Side-chain edits to a minibinder for a grass Myb/SANT-like protein

The site on this Myb/SANT-like domain-containing protein from Poaceae posed a problem of mixed chemistry. Its helices placed aliphatic and aromatic side chains among lysines and glutamates, so a binder had to cover nonpolar surface without stranding charges away from water.

Target sequence: MLLDVDLLLKLHCHRFNMTQNRAKWTTRYEKGLVEILTEYNLSHYRGQNGWTTEGWNQVVKELNNLYPEARFTKDQVQDKEAQLKKHYKNIKSIVNRSGISWNGVACVINTTPEKWEEIIAEDSKLKMYEGKKFPLV

Starting binder, 77 residues: EEEEEEESEDEQEEEYLILMMYIAYQEFSEIIRRASSKGGSEKGEEEVEEAVEEWKEVVRRFEERLERIRERRRRRD

The two are predicted to dock like this:
Amino acid sequence: MLLDVDLLLKLHCHRFNMTQNRAKWTTRYEKGLVEILTEYNLSHYRGQNGWTTEGWNQVVKELNNLYPEARFTKDQVQDKEAQLKKHYKNIKSIVNRSGISWNGVACVINTTPEKWEEIIAEDSKLKMYEGKKFPLV
Amino acid sequence: EEEEEEESEDEQEEEYLILMMYIAYQEFSEIIRRASSKGGSEKGEEEVEEAVEEWKEVVRRFEERLERIRERRRRRD
């Protein structure tokens, strides 16, 4: 059984890589990206308006060194970082509201269904986070 | 200066740290889910034990780093 599933997953991953770049990002790759961004954040690769061109080139180089099979371009990495920043801002806006808490071990935004109704009524984009488990914001 | 709130290095560092924790939790959850499908094999149990220990270390490092960042930000206020 596991051999059949493993083979199918390998074949699916191969086909996926050959057809499109649009769905390359697994959790493993996202983790690697954020780790690299964190490591280089306090370095000379940062300028006044965010990352310098050299900074982005270094981030992309390091990410592709870790995961050469993915062959990320600079545009793909920049787009993913922007997407992640949007997630962070949305999560932060939820956690900053009154009556919301989190549990570091359980990584859950703790609030009542009634509070969620209030949050979504004020900003419907936040519905996608209802019931999600997050480590912290 | 007063207008650097949206551009502060400390704010950006906290953002990446929180995202790293979120992503690490997703990875930990996936490992636990996979191990459950293996039905209690010795290999699956070993993977769970390793993942739990890695997760504890991730949480410890996260809390330590976050406190340092938030302390720096408090001093700036």
């Amino acid at each position: 059984m596991l051999l059949d599933v493993d083979l199918l997953l390998k074949l699916h991953c191969h086909r996926f890589n050959m057809t499109q770049n649009r769905a390359k990002w697994t959790t493993r790759y996202e983790k690697g990206l954020v780790e690299i961004l964190t490591e280089y954040n306090l370095s000379h690769y940062r300028g006044q308006n965010g990352w310098t061109t050299e900074g982005w080139n270094q981030v992309v180089k390091e990410l592709n060194n870790l995961y050469p099979e993915a062959r990320f371009t600079k545009d793909q990495v920049q787009d993913k970082e922007a997407q992640l920043k949007k997630h962070y801002k949305n999560i932060k806006s939820i956690v900053n509201r009154s009556g919301i808490s989190w549990n570091g071990v359980a990584c859950v935004i703790n609030t009542t269904p009634e509070k969620w109704e209030e949050i979504i009524a004020e900003d419907s984009k936040l519905k996608m986070y209802e019931g999600k488990k997050f480590p912290l914001v | 200066e007063e207008e650097e709130e949206e551009e502060s290095e400390d704010e950006q560092e906290e953002e990446y740290l929180i995202l790293m924790m979120y992503i690490a939790y997703q990875e930990f959850s996936e490992i636990i889910r996979r191990a459950s499908s293996k039905g209690g094999s010795e290999k699956g149990e070993e993977e769970v034990e390793e993942a739990v220990e890695e997760w504890k270390e991730v949480v410890r490092r996260f809390e330590e780093r976050l406190e340092r960042i938030r302390e720096r930000r408090r001093r700036r206020d």

Every structure was computed, and every effect came from comparing modelled interfaces, so nothing was measured. In each round a script edited the incumbent, the best binder so far, and the edits were carried forward only if the prediction improved.

Round 1. The binder received leucine in place of Glu7 and glutamate in place of Leu19, both in its first helix. The starting design had no reliable placement on the target, so neither old residue had assignable contacts. Predicted binding was reduced. The variant could not be placed either, leaving the cause unexplained.

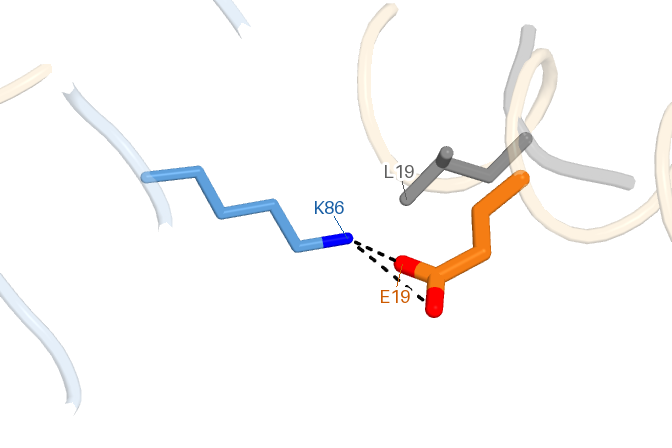
Glutamate in place of Leu19 is shown with target Lys86, the old binder overlaid on the new pose (old side chain gray, new one orange, target residues blue). Each close-up shows one of several predicted models, with close polar atoms joined by dashes; only those that persist from model to model count as bonds in the text.

Round 2. Arginine in place of Glu9, in the first helix, came with tyrosine in place of Phe62, in the second; neither old residue had defined contacts. Predicted affinity rose, and the variant became the incumbent. Binder Arg9 made a backbone hydrogen bond to target Asn41 and lay against target Leu42 and Ser43, while binder Tyr62 found no consistent partner. The contacts pointed to arginine, although the edits were never separated.

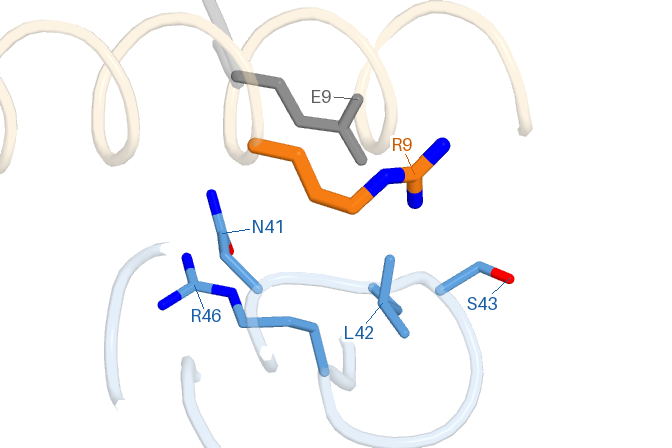
Arginine in place of Glu9 is shown with target Asn41, Leu42, Ser43 and Arg46.

Round 3. Glutamate was put in place of Ile23, a first-helix residue that rested on Glu30, Lys31 and Val34 of a target helix. The modelled interaction got weaker, and the binder's placement became uncertain. A carboxylate probably suited neither the nonpolar surface of target Val34 nor the like charge of target Glu30.

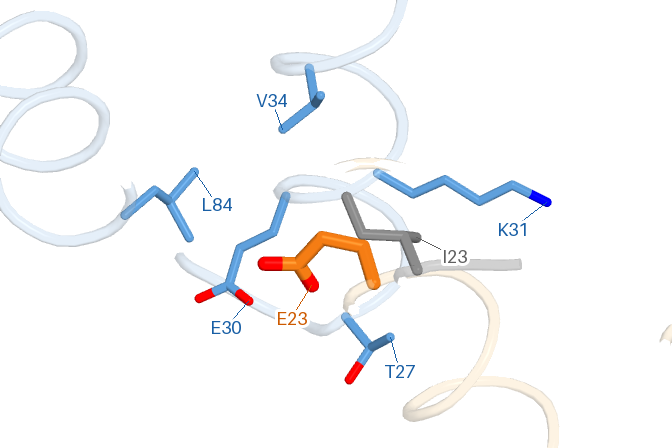
Glutamate in place of Ile23 is shown with target Glu30, Lys31 and Val34.

Round 4. The second helix took glycine in place of Glu67, which had no lasting contact with the target. Predicted binding was essentially unchanged, and the incumbent stayed. The binder shifted, but glycine also lacked a partner, consistent with a position outside the interface.

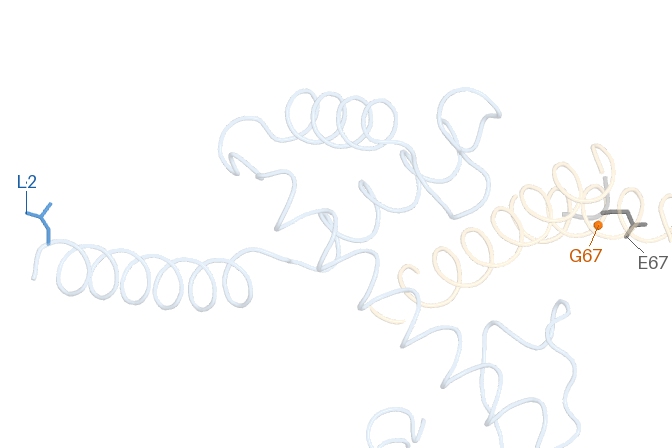
Glycine in place of Glu67 is shown with target Leu2.

Round 5. Proline in place of Ile23 was paired with tryptophan in place of Arg70. The isoleucine had touched target Glu30, Lys31 and Val34, whereas the second-helix arginine had no regular partner. Predicted affinity fell sharply, and no dependable arrangement remained. Proline lacks the amide hydrogen that a helix needs and may have distorted the contact surface, though tryptophan could have contributed.

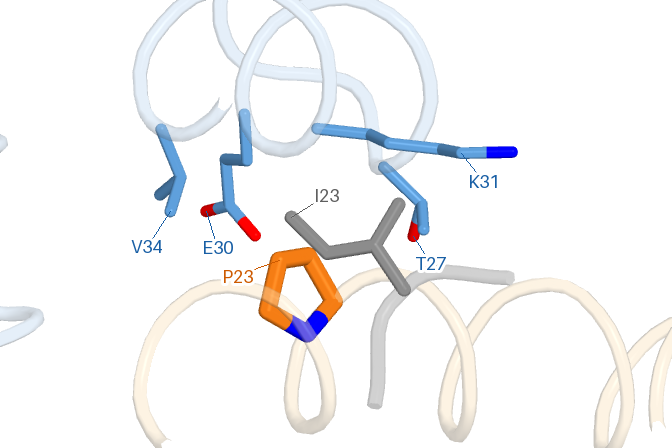
Proline in place of Ile23 is shown with target Thr27, Glu30, Lys31 and Val34.

Round 6. The edits were asparagine in place of Gln26 and valine in place of Arg70, one in each helix, where neither old residue steadily engaged the target. The pair was predicted to destabilize the complex, whose geometry became unclear. Lost side-chain contacts did not explain this, but both new residues favor helices less than those they replaced.

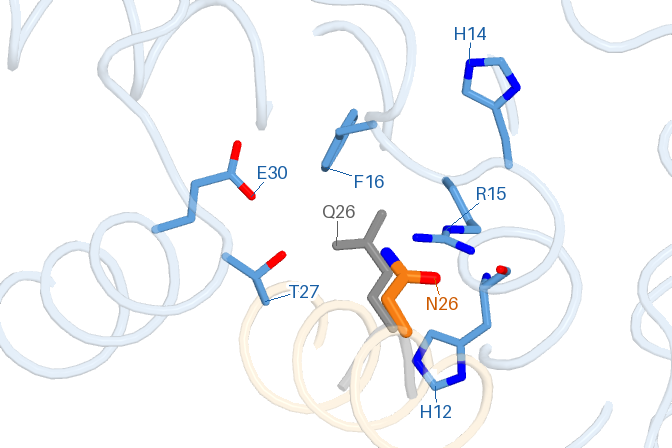
Asparagine in place of Gln26 is overlaid on the earlier pose, with target His12, Phe16, Thr27 and Glu30.

Round 7. The first helix received threonine in place of Glu15, which lay against target Lys85 and Tyr88, and threonine in place of Tyr25, which touched target Cys107. Predicted affinity held about level, so neither was kept. Binder Thr15 retained only target Tyr88, and binder Thr25 had no stable contact. In the shifted complex, binder Glu30 gained a hydrogen bond to target Thr27 while binder Arg9 left target Leu42 and Ser43, so gains may have offset losses.

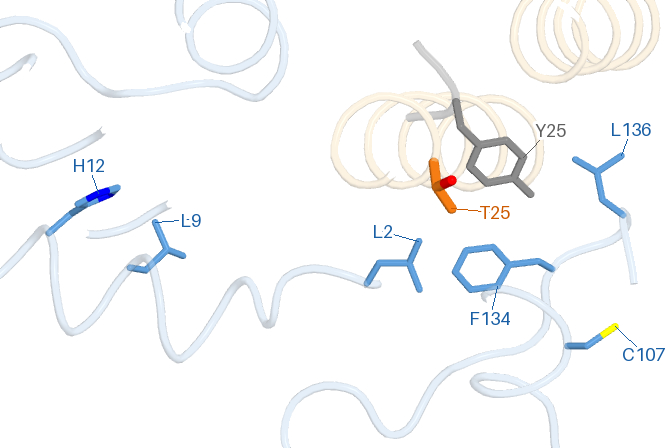
Threonine in place of Tyr25 is shown with target Leu9, His12, Cys107 and Phe134.

Round 8. Alanine in place of Ser8, which grazed target Arg46, accompanied histidine in place of Ile23, which sat on target Glu30, Lys31 and Val34. The modelled interaction got much weaker, and the binder had no settled position. The polar imidazole may have covered that patch poorly, but its effect was not separated from that of alanine.

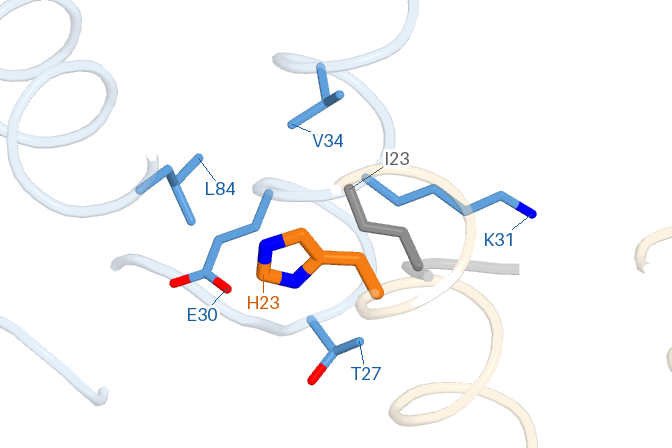
Histidine in place of Ile23 is shown with target Glu30, Lys31, Val34 and Leu84.

Round 9. Adjacent positions took isoleucine in place of Tyr22 and tryptophan in place of Ile23. Of the old residues, only Ile23 had persistent contacts, with target Glu30, Lys31 and Val34. The combination was expected to hurt binding, and no new contacts could be assigned. The fused rings of tryptophan may have been too bulky, or the branched isoleucine may have fitted poorly at position 22.

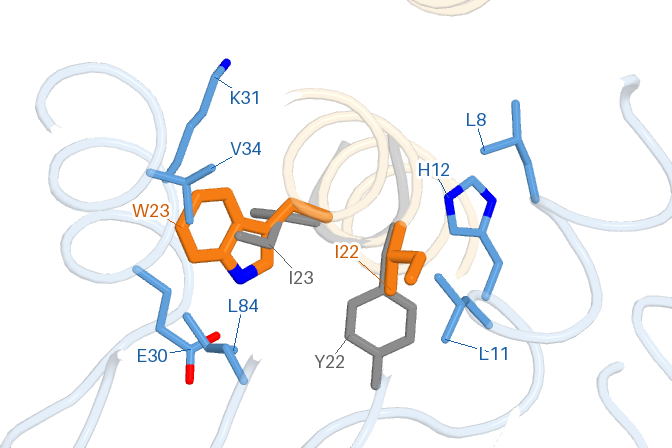
Isoleucine in place of Tyr22 and tryptophan in place of Ile23 are overlaid on the earlier pose, with target Leu11, His12, Glu30 and Val34.

Round 10. Tyrosine went in place of Glu15, which contacted target Lys85 and Tyr88, and leucine in place of Tyr22, which had no firm partner. Predicted binding was reduced, with no trustworthy placement. Removing a negative charge near target Lys85 was an incomplete explanation, since that had been tolerated in round 7; ring bulk or the leucine edit may have mattered.

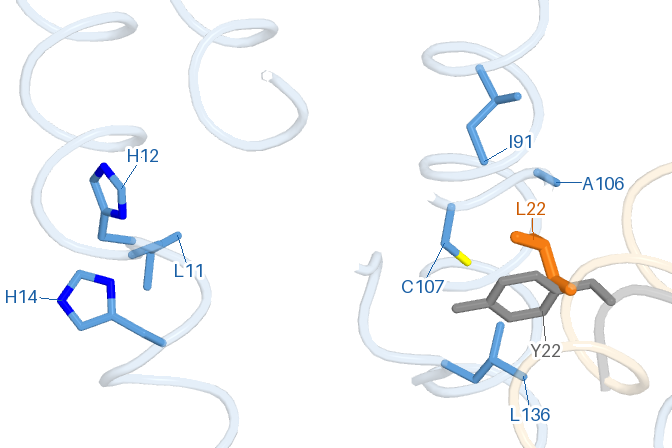
Leucine in place of Tyr22 is shown with target Leu11, His12, Ile91 and Cys107.

Round 11. The sole edit was leucine in place of Ile23, on the patch formed by target Glu30, Lys31 and Val34. It was predicted to stabilize the complex and entered the incumbent. As the binder moved, leucine kept target Glu30 and Lys31 and exchanged Val34 for Leu84, while binder Glu27 lost touch with target Thr27. Because the two side chains are isomers, shape or leucine's greater helix preference probably accounted for the gain.

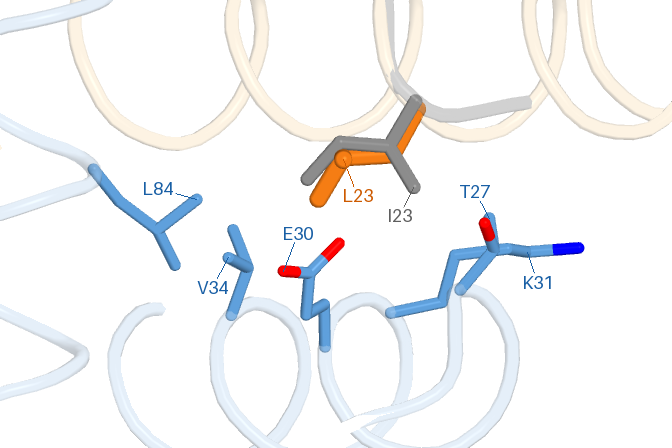
Leucine in place of Ile23 is shown with target Glu30, Lys31, Val34 and Leu84, the old binder overlaid on the new pose.

Round 12. Tyrosine was tried in place of Leu23, which touched target Glu30, Lys31 and Leu84. Predicted affinity scarcely moved, and leucine stayed. Tyrosine lay across target Thr27, Glu30, Lys31 and Val34 and hydrogen-bonded to that glutamate, so a ring could be accommodated. The accompanying shift made contacts elsewhere but parted binder Leu19 from target Tyr88 and binder Tyr22 from target Ile91, perhaps cancelling any benefit.

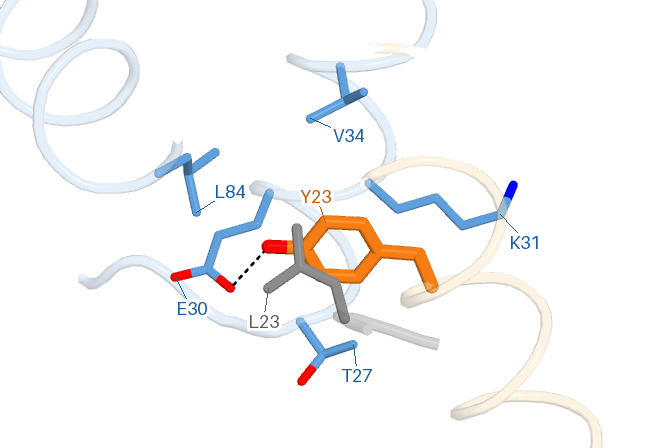
Tyrosine in place of Leu23 is shown with target Thr27, Glu30, Lys31 and Val34.

Round 13. The second helix received tryptophan in place of Val48 and aspartate in place of Lys56, neither in regular contact with the target. Predicted affinity fell. The new residues also lacked partners, although a shift brought binder Tyr25 against target Lys133. These contacts did not explain the decline.

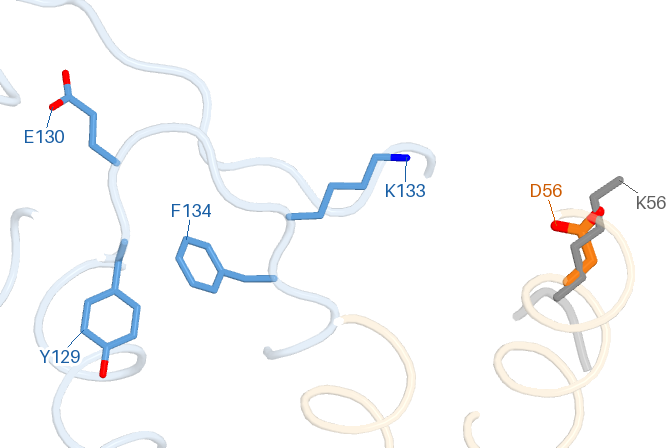
Aspartate in place of Lys56 is shown with target Tyr129, Glu130, Lys133 and Phe134.

Round 14. Glutamate in place of Leu23, which met target Glu30, Lys31 and Leu84, was combined with alanine in place of Glu53, a second-helix residue without a steady partner. Predicted binding was greatly reduced, and the complex lost its defined arrangement. Alanine's share was unknown, but the result agreed with round 3 in suggesting that position 23 tolerated negative charge poorly.

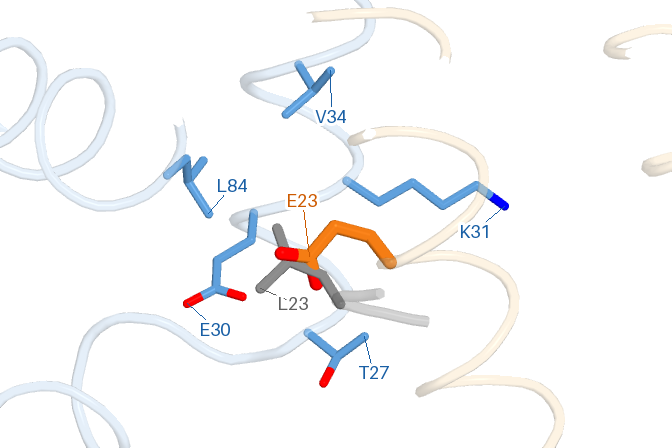
Glutamate in place of Leu23 is shown with target Glu30, Lys31, Val34 and Leu84.

Round 15. The first helix took methionine in place of Tyr22, which by then rested on target Ile91, and threonine in place of Tyr25, which no longer had a consistent contact. The modelled interaction got much stronger, and both edits were carried forward. Methionine kept target Ile91, threonine reached Cys107 in a target strand, and binder Gln26 and Glu27 settled against target Thr27, the glutamine forming a hydrogen bond. Slimmer side chains may have let the helix seat better. The threonine edit had appeared in a neutral pair in round 7, and neither edit could be credited alone.

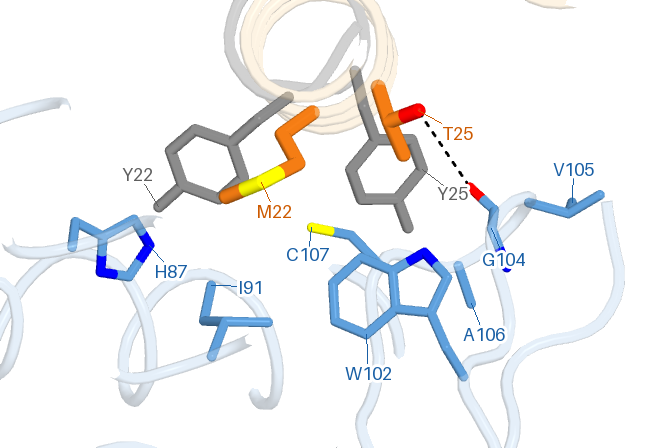
Methionine in place of Tyr22 and threonine in place of Tyr25 are shown with target Ile91, Trp102 and Cys107, the old binder overlaid on the new pose.

Round 16. Late in the first helix, alanine went in place of Arg33 and leucine in place of Ser36, neither of which held the target steadily. The edits were expected to hurt binding. Neither new residue engaged, while binder Met22 gained target Leu9, binder Arg9 lost target Ser43, and binder Glu27 stopped resting on target Lys31. The cost may therefore have come indirectly, through repositioning.

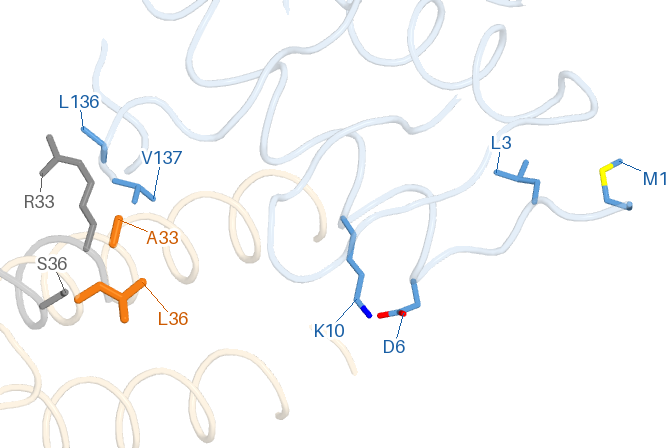
Alanine in place of Arg33 and leucine in place of Ser36 are shown with target Leu3, Asp6, Lys10 and Val137.

Round 17. Arginine in place of Glu5 reversed a charge early in the first helix, where glutamate had only brushed the target loop residue Gln48. Predicted binding was about the same, and the edit was dropped. The binder shifted and arginine made no lasting contact, suggesting that charge mattered little there.

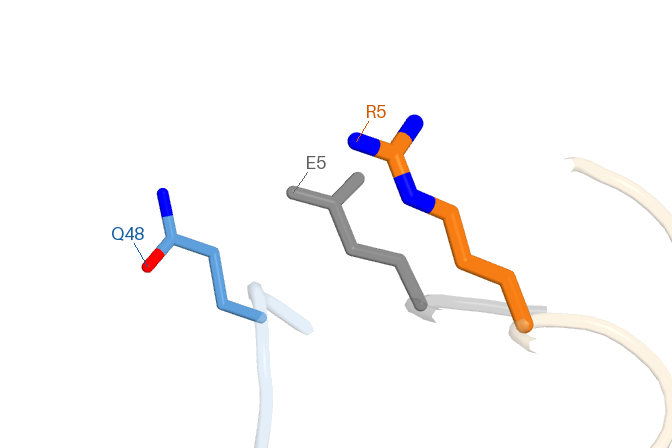
Arginine in place of Glu5 is shown with target Gln48.

Round 18. Leucine was put in place of Met20, a first-helix residue lying against target Lys31, Val34 and Glu35. The modelled interaction was about as strong as before, so methionine remained. Leucine kept the same partners, suggesting that either nonpolar chain served. Elsewhere, a shift gave binder Tyr62 a hydrogen bond to target Glu35 but cost binder Glu27 its packing against target Thr27 and Lys31.

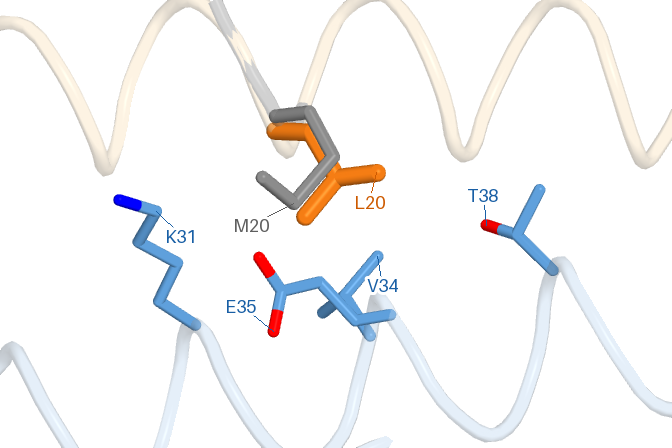
Leucine in place of Met20 is shown with target Lys31, Val34, Glu35 and Thr38, the old binder overlaid on the new pose.

The best design was the incumbent from round 15, with Arg9, Met22, Leu23, Thr25 and Tyr62 as its changed residues. Its interface was confidently modelled, and predicted binding was greatly improved over the start.

Final binder: EEEEEEESRDEQEEEYLILMMMLATQEFSEIIRRASSKGGSEKGEEEVEEAVEEWKEVVRRYEERLERIRERRRRRD

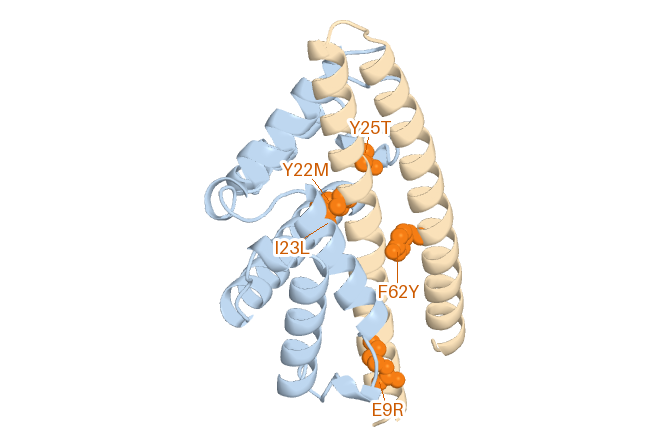
The final complex is shown with the target pale blue, the binder pale orange and the side chains that differ from the start as orange spheres.

Overall, the predictions favored an interface carried by the binder's first helix, with a nonpolar center. Binder Leu23 and Met20 covered target Val34 and its charged neighbors, binder Ile18 and Leu19 met target Tyr88, and binder Phe28 met target Val137. Binder Tyr16, never edited, lay against target Val34, Leu37 and Thr38 and hydrogen-bonded to target Trp51 and Glu81. Leucine or tyrosine suited position 23, and methionine or leucine suited position 20. Binder Met22 and Thr25, facing target Ile91 and Cys107, were jointly preferred to two tyrosines.

Around this center, the favored design matched polar groups: binder Arg9 with target Asn41, binder Gln12 with target Lys85, and binder Gln26 and Glu30 with target Thr27. Salt bridges, untested by edits, joined binder Glu27 and Glu54 to target Arg28 and Lys31, and binder Arg65 to target Glu39. The predictions argued against glutamate at position 23 and, from paired edits only, against proline, histidine or tryptophan there. Rounds confined to positions with little or no target contact brought no predicted gain.